# Antibody substitutions against a HicA family toxin

The target is a type II toxin-antitoxin system HicA family toxin from Phreatobacter sp.

Target sequence: MGRAAKLMAAARSGSSLSFRDFEALLAACGFRLRATSGSHRLWKHEGSGVKLSVQSDGKDAKRYQIRQFLAIVDTHDLTLDER

Starting Fv, numbered sequentially along each chain: VH: EVQLVQSGAEVKKPGASVKVSCKASGYTFTLYAIYWVRQAPGQGLEWIGEIIPGDGFTNFNEKFKSRATLTVDTSTSTAYLELSSLRSEDTAVYYCARYSYNYYWGQGTLVTVSS VL: DIQMTQSPSSLSASVGDRVTITCKASQNVGNDLAWFQQKPGKAPKGLIRSISILLSGVPSRFSGSGSGTDFTLTISSLQPEDFATYYCQQDDIGPITFGQGTKVEIK

Backbone model:
């Protein structure tokens, strides 16, 4: 199981993800960073144009944003881009 | 069916403010950005800004940043554009849109600014 | 800001003609290029996303191509309902920007 798959499993289990790990998971699902404003970082999915806003909560990603990401993954059957 | 239904036409005097509503239905409102675009009579399309309803993140065309406010009410699945300090150049049709997988547009709201 | 320049600004064509509209970006916009159709008094309608992907319900006579800074919308056999204004749009870097539009008129 690759790193992206482990991060996805952690996200689904409700575990904390570091901000860095959450952004790595977004990248592995085909999102790219498009803009920043204050503490917010706007990510866009290349294939669909779906946008997500991401903020850090100290070192960790905000839990509700991880849940929003998972809802998008499930709604659109997004796949991981593993090596 | 995804639908975006906007509030009705407005007539305003210079210096006033206008607030246009955009009620969304047929999808999970908090998952997708809402974009605002305007079109002056006989002119092209001009992007105003976007809002992510889930956390309220906004991103603006710098031209509008000082006068435009984007908000949402998640309990009614409604997005709002407020534009203040109106000028005659702000006369336009204002559109809301959802830009994901397909493009869904509201029907447009004509705002007329005249003395 | 990325400027999107369309050519031509307008054209006249007959039903059945092949129509080509170009869009040039002031810098590379990757794959984040869309095309919209707008008829008078109506909201824009999406035609193409990601340079070449037809949106649901868009007839196959529409196609998109290009890369980097140079993009093309083609209508292979113009139909009466295709007389409209067409806009390209980038959503790659900075604020979203549109081309100034290309009006396709009946000859």
């Amino acid at each position: 199981m690759g790193r992206a798959a482990k991060l996805m499993a952690a996200a689904r289990s409700g575990s904390s993800l570091s901000f860095r790990d959450f952004e790595a998971l977004l990248a592995a699902c085909g999102f790219r960073l498009r803009a920043t404003s204050g503490s917010h970082r706007l990510w866009k999915h290349e294939g669909s144009g779906v946008k997500l806003s991401v903020q850090s909560d100290g070192k960790d990603a905000k839990r509700y944003q991880i849940r929003q990401f998972l809802a998008i993954v499930d709604t659109h059957d997004l796949t991981l881009d593993e090596r | 069916e995804v639908q975006l239904v906007q509030s009705g036409a407005e007539v305003k005097k210079p210096g006033a403010s206008v607030k246009v509503s955009c009620k969304a239905s047929g999808y999970t409102f908090t998952l997708y950005a809402i974009y605002w675009v305007r079109q002056a009579p006989g002119q092209g399309l001009e992007w105003i800004g976007e809002i992510i309803p889930g956390d309220g993140f906004t991103n603006f065309n710098e031209k509008f940043k000082s006068r435009a406010t984007l908000t949402v009410d998640t309990s009614t699945s409604t997005a709002y554009l407020e534009l203040s300090s109106l000028r005659s150049e702000d006369t336009a049709v204002y559109y809301c849109a959802r830009y994901s997988y397909n493009y869904y547009w509201g029907q447009g709201t004509l705002v007329t600014v005249s003395s | 800001d990325i400027q999107m320049t369309q050519s031509p600004s307008s054209l006249s064509a007959s039903v059945g003609d092949r129509v080509t509209i170009t869009c040039k970006a002031s810098q590379n916009v990757g794959n984040d290029l869309a095309w919209f159709q707008q008829k008078p008094g109506k909201a824009p309608k999406g035609l193409i996303r990601s340079i070449s992907i037809l949106l649901s319900g868009v007839p196959s006579r529409f196609s998109g191509s290009g890369s980097g800074t140079d993009f093309t919308l083609t209508i292979s056999s113009l139909q009466p309902e295709d007389f409209a204004t067409y806009y390209c749009q980038q959503d790659d870097i900075g604020p979203i920007t549109f081309g100034q539009g290309t009006k396709v008129e009946i000859k």

Every structure and binding effect described here was predicted by computation, not measured.

## Heavy CDR3 and the target's basic patch

The first design, heavy Ser100Tyr, lowered predicted affinity. In CDR3, the serine had rested against target Val50, whereas the tyrosine met target His76 instead. Heavy Leu31 and Tyr32 also lost contact with the target's helix around Ile72, suggesting that the ring disturbed the fit. The starting design remained the reference.

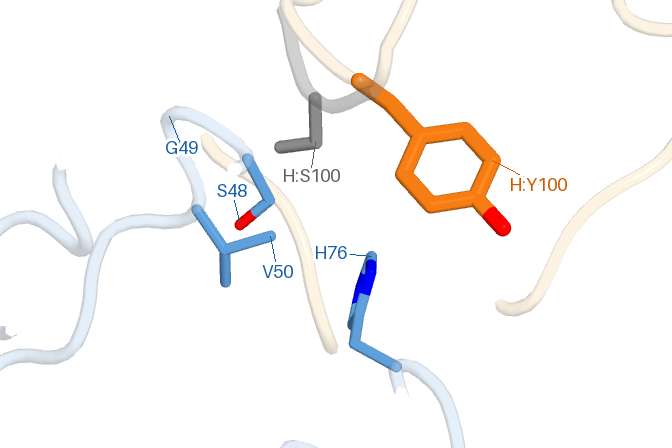
Heavy Ser100Tyr near target Val50 and His76, with the old side chain gray, the new one orange and target residues blue. Only one of the repeated predictions is pictured each time, with dashes for its possible hydrogen bonds; the description keeps to bonds found in a majority of the models.

Light Asp91Thr, in CDR3, left predicted affinity about level and was not kept. The aspartate's salt bridges to target Lys44 and Lys51 gave way to a side-chain hydrogen bond with Lys44, while the backbone bond to that lysine survived. A neutral polar group apparently sufficed.

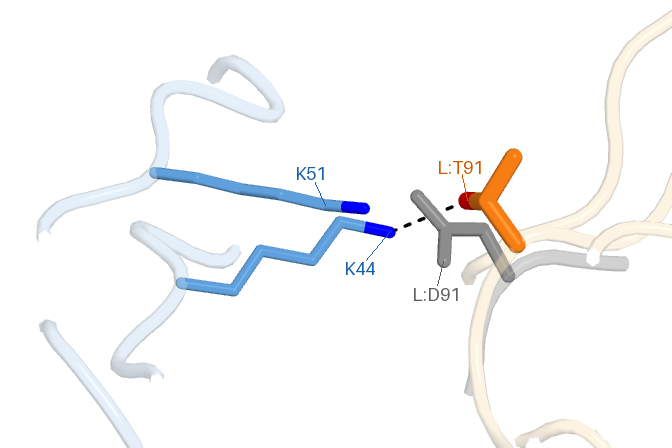
Light Asp91Thr with target Lys44 and Lys51.

Combining heavy Thr30Ala, Tyr35Phe and Phe57Trp with light Asp32Gly had a roughly neutral predicted effect. Heavy position 30 still only grazed target Gln68. Without its hydroxyl, heavy position 35 lost target Lys51, and the tryptophan retained target His40, Leu42 and Ser53 but not Ser37. The glycine gave up salt bridges to target Arg34 and Lys44, but also removed a negative charge near target Glu46. Gains and losses may have cancelled, and the reference stood.

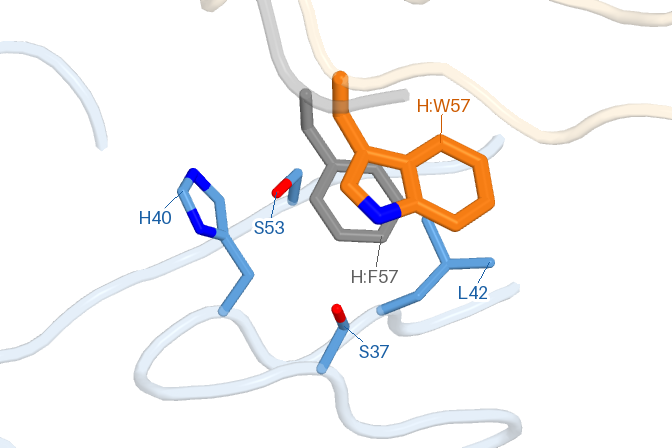
Heavy Phe57Trp with target Ser37, His40, Leu42 and Ser53.

With heavy Ser100Ala, predicted affinity rose, making this the reference. Alanine touched target Val50 just as serine had, and heavy Glu50 gained close contact with target Lys51. A methyl group probably suited the nonpolar valine better than a hydroxyl, without adding bulk.

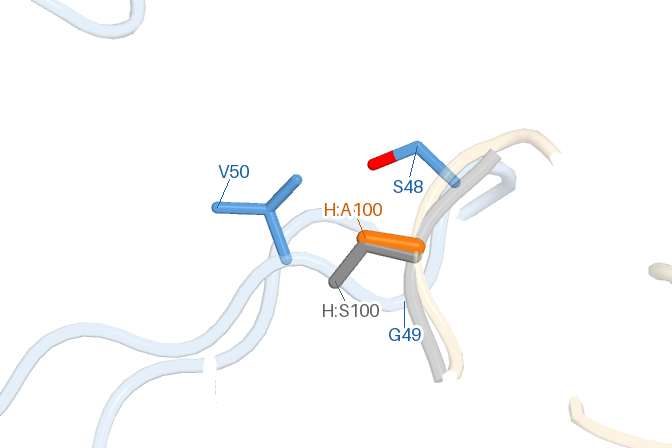
Heavy Ser100Ala beside target Ser48, Gly49 and Val50.

The predicted effect of light Asp92Phe was positive, and it was carried forward. This CDR3 residue kept its backbone hydrogen bond to target Arg34 and now laid a ring against that arginine. Aromatic rings pair well with arginine's flat, charged end, which may have outweighed contacts lost elsewhere with target Ile72 and Lys44.

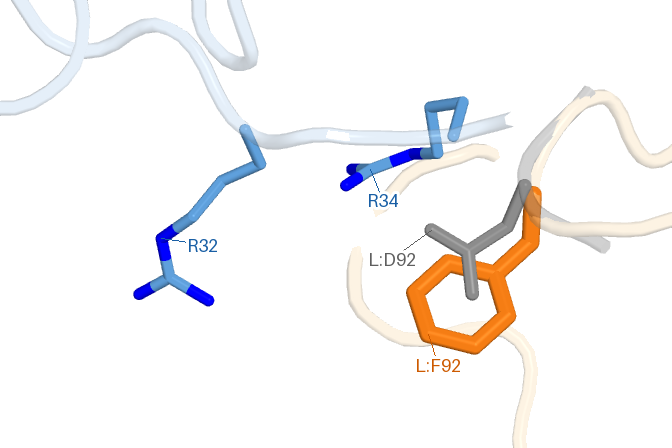
Light Asp92Phe near target Arg32 and Arg34.

## Around target Val50 and Lys51

Heavy Ala100Arg sent predicted affinity sharply down and was dropped. Like the earlier tyrosine, arginine left target Val50 for His76. Heavy Tyr101 also lost that valine, and light Asp32 and Phe92 lost side-chain contacts with target Arg34. Such distant changes suggested that the long side chain shifted the whole interface.

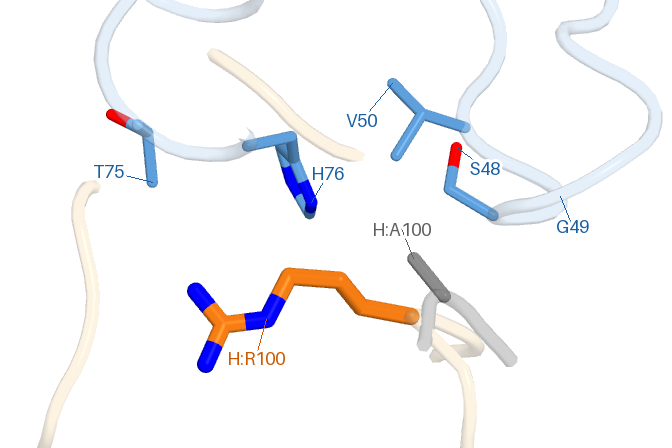
Heavy Ala100Arg near target Val50, Thr75 and His76.

Heavy Ala100Pro together with light Asp32Tyr, Ser50Asn and Phe92Asn had a strongly negative predicted effect, so none was retained. Proline touched target Gly49 as well as Val50. The tyrosine traded salt bridges for contacts with target Lys44, Glu46 and Gly49, while light Asn50 merely brushed the same loop. Light Asn92 replaced the ring contact on target Arg34 with a hydrogen bond. No substitution could be blamed individually.

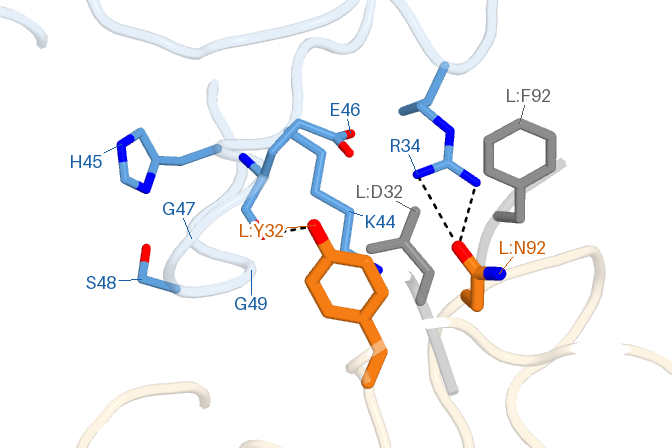
Light Asp32Tyr and Phe92Asn with target Arg34, Lys44, Glu46 and Gly49.

Predicted affinity fell with heavy Ala100Gln, and alanine stayed. Glutamine preserved the contact with target Val50 and added Gly49, but heavy Tyr35 no longer lay against target Lys51. Even an uncharged, flexible side chain seemed too large here.

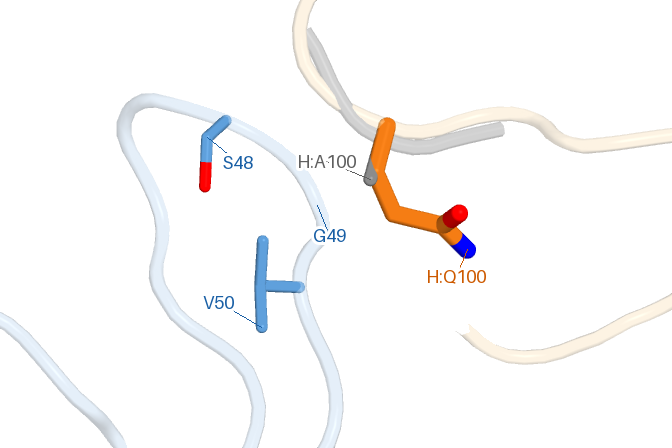
Heavy Ala100Gln beside target Gly49 and Val50.

A design with heavy Leu31Val, Glu50Val, Asp55Gln and Tyr99Trp also lost predicted affinity and was set aside. The shorter heavy Val31 scarcely reached target Ile72, and heavy Val50 could not form glutamate's salt bridge with target Lys51. Heavy Gln55 exchanged contact with target Tyr64 for a hydrogen bond to Gln68, while heavy Trp99 stayed as peripheral as the tyrosine. The lost salt bridge and weaker hydrophobic contact were plausible costs, but neither was isolated.

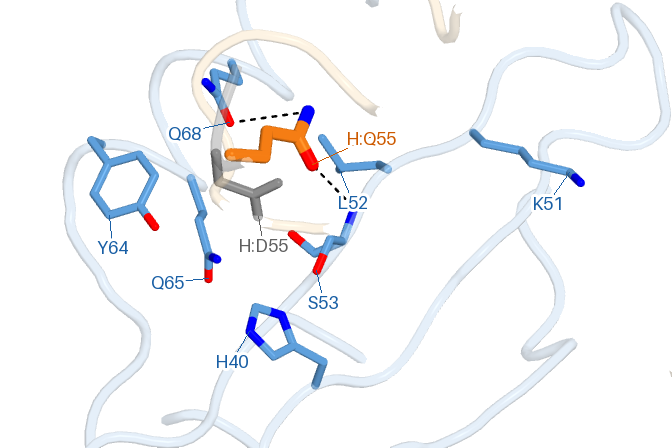
Heavy Asp55Gln with target Ser53, Tyr64 and Gln68.

Heavy Tyr101Phe made little predicted difference and was not adopted. Either ring contacted target Ser48, Val50 and His76, and the backbone hydrogen bond to Ser48 persisted. The hydroxyl appeared dispensable in this reference.

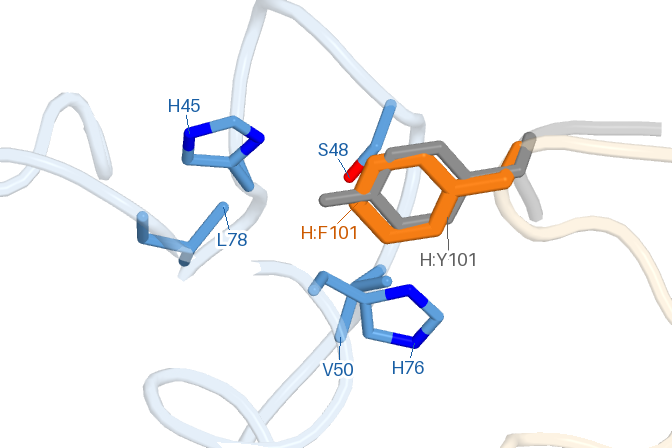
Heavy Tyr101Phe with target Ser48, Val50 and His76.

## The target's helical face and Arg34

Predicted affinity held steady with heavy Gly54Asn, leaving the reference unchanged. Glycine in CDR2 had hardly reached target Gln68, whereas asparagine hydrogen-bonded to it and touched target Tyr64. The extra contacts brought no clear benefit, perhaps because the new bond merely replaced bonds to water.

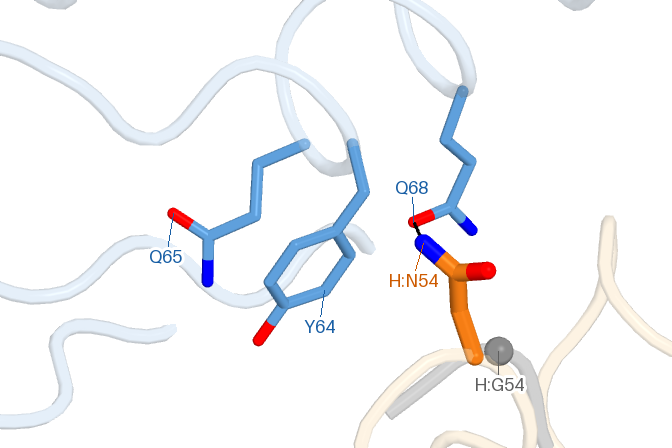
Heavy Gly54Asn near target Tyr64 and Gln68.

Heavy Tyr32Arg caused a large drop in predicted affinity and was discarded. The CDR1 tyrosine had leaned on target Val50 and His76 and hydrogen-bonded to the histidine. Arginine kept only Val50, while heavy Tyr101 lost that valine and light Phe92 came off target Arg34. A flexible, charged side chain was probably a poor replacement for a ring on this partly nonpolar surface.

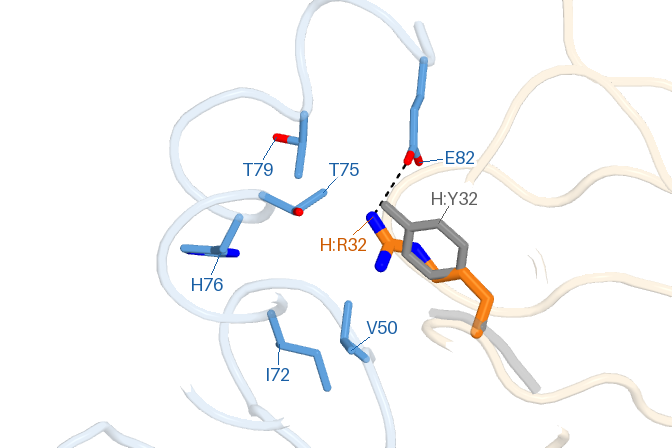
Heavy Tyr32Arg near target Val50, Ile72 and His76.

For light Phe92Tyr, the predicted effect was negligible, and phenylalanine stayed. Tyrosine still lay against target Arg34, although the backbone hydrogen bond disappeared. This supported the idea that the ring was the useful feature.

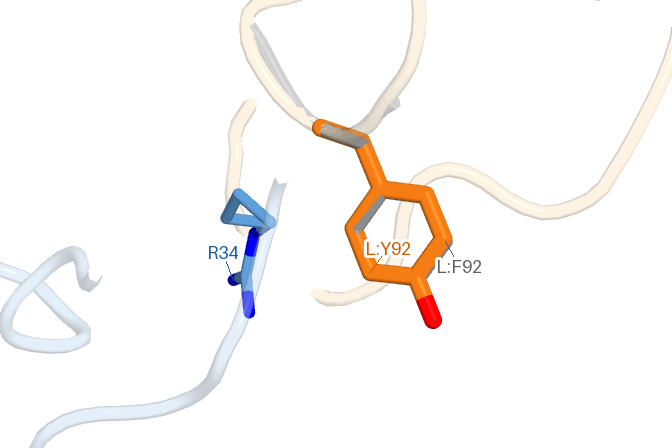
Light Phe92Tyr against target Arg34.

## Heavy CDR2 and the target's strands

Heavy Ile52Phe and Asn102Pro, combined with light Leu55Glu and Ile93Thr, raised predicted affinity and became the reference. Phenylalanine kept isoleucine's contacts with target Lys51, Leu52 and Ser53 and also reached Leu42. Light Thr93 hydrogen-bonded to the backbone of target Arg34, which the isoleucine had only skimmed. Heavy position 102 and light position 55 made no lasting target contact before or after. Fuller coverage of the strands and the new bond were both credible explanations, though the gain belonged to the set.

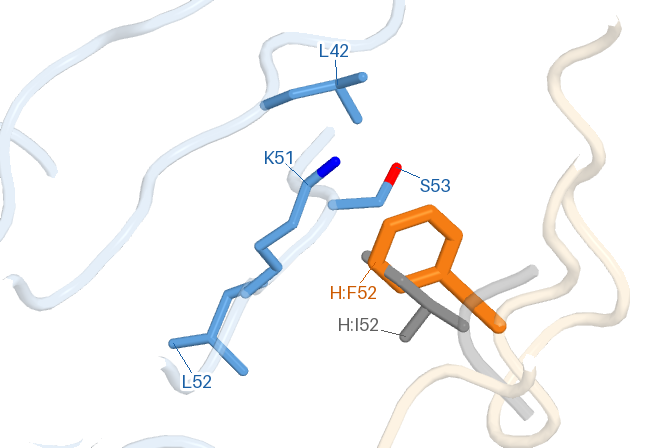
Heavy Ile52Phe with target Leu42, Lys51, Leu52 and Ser53.

Heavy Phe52Arg lowered predicted affinity steeply and was rejected. Arginine bonded to the backbone of target Lys51 and still touched Leu52 and Ser53, but lost the snug fit against Leu42 and Lys51. Neighboring binder residues also lost interactions with target Gln68 and Tyr64. A positive charge beside a lysine, in place of a hydrophobic group, was likely unfavorable.

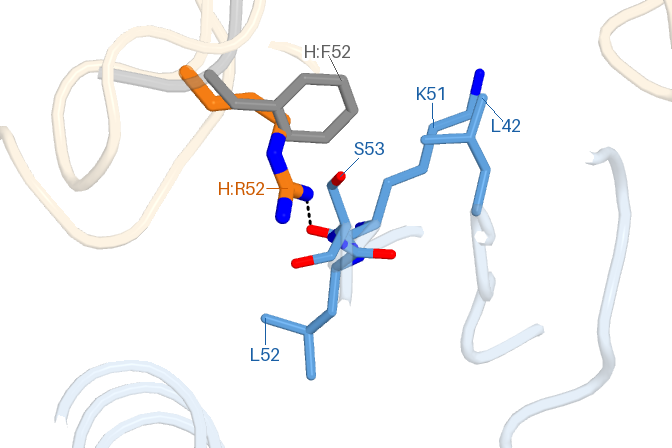
Heavy Phe52Arg near target Leu42, Lys51, Leu52 and Ser53.

The predicted effect of heavy Leu31His, Asp55Met and Tyr101Glu with light Thr93Ser was negative, and the reference stood. Histidine held target Gln68 but lost Ala71 and Ile72. Methionine spread across target His40 and Ser53 through Gln55, but lacked aspartate's hydrogen bond to Tyr64. Glutamate retained target Ser48 while losing Lys44, Gly47 and Gly49, and serine lost the bond to target Arg34. Any of these losses could have contributed.

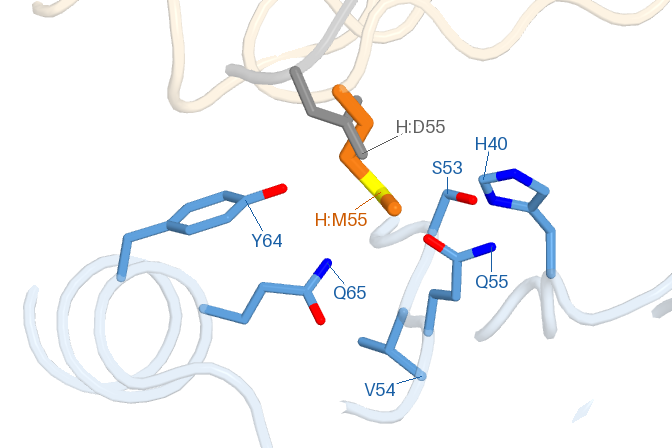
Heavy Asp55Met with target His40, Ser53, Gln55 and Tyr64.

## The interface as a whole

The best design carried heavy Ile52Phe, Ser100Ala and Asn102Pro with light Leu55Glu, Asp92Phe and Ile93Thr. Its predicted affinity was far above that of the start, and its interface was modelled with confidence.

Best design: VH: EVQLVQSGAEVKKPGASVKVSCKASGYTFTLYAIYWVRQAPGQGLEWIGEIFPGDGFTNFNEKFKSRATLTVDTSTSTAYLELSSLRSEDTAVYYCARYAYPYYWGQGTLVTVSS VL: DIQMTQSPSSLSASVGDRVTITCKASQNVGNDLAWFQQKPGKAPKGLIRSISILESGVPSRFSGSGSGTDFTLTISSLQPEDFATYYCQQDFTGPITFGQGTKVEIK

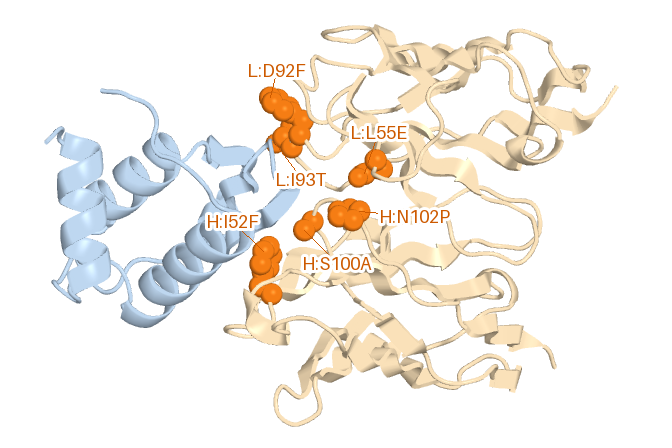
The final complex, with the target pale blue, the binder pale orange and side chains that differ from the start as orange spheres.

The predictions favored a small, nonpolar residue at heavy 100 against target Val50, and an aromatic ring at light 92 against target Arg34. They also favored tyrosine at heavy 32 beside target His76 and a hydrophobic side chain at heavy 52 over target Leu42 and Lys51. Heavy 101 accepted either tyrosine or phenylalanine while its backbone held target Ser48.

Heavy Leu31 against the helix, heavy Glu50 paired with target Lys51, and light Thr93 bonded to target Arg34 looked worth keeping, though they were only changed in groups. Heavy Phe57 covered target His40 and Leu42, and light Asp32 and Asp91 met the basic patch, although the charge at light 91 appeared optional.

The clearest things to avoid in these predictions were bulk at heavy 100 and arginine at heavy 32, 52 or 100.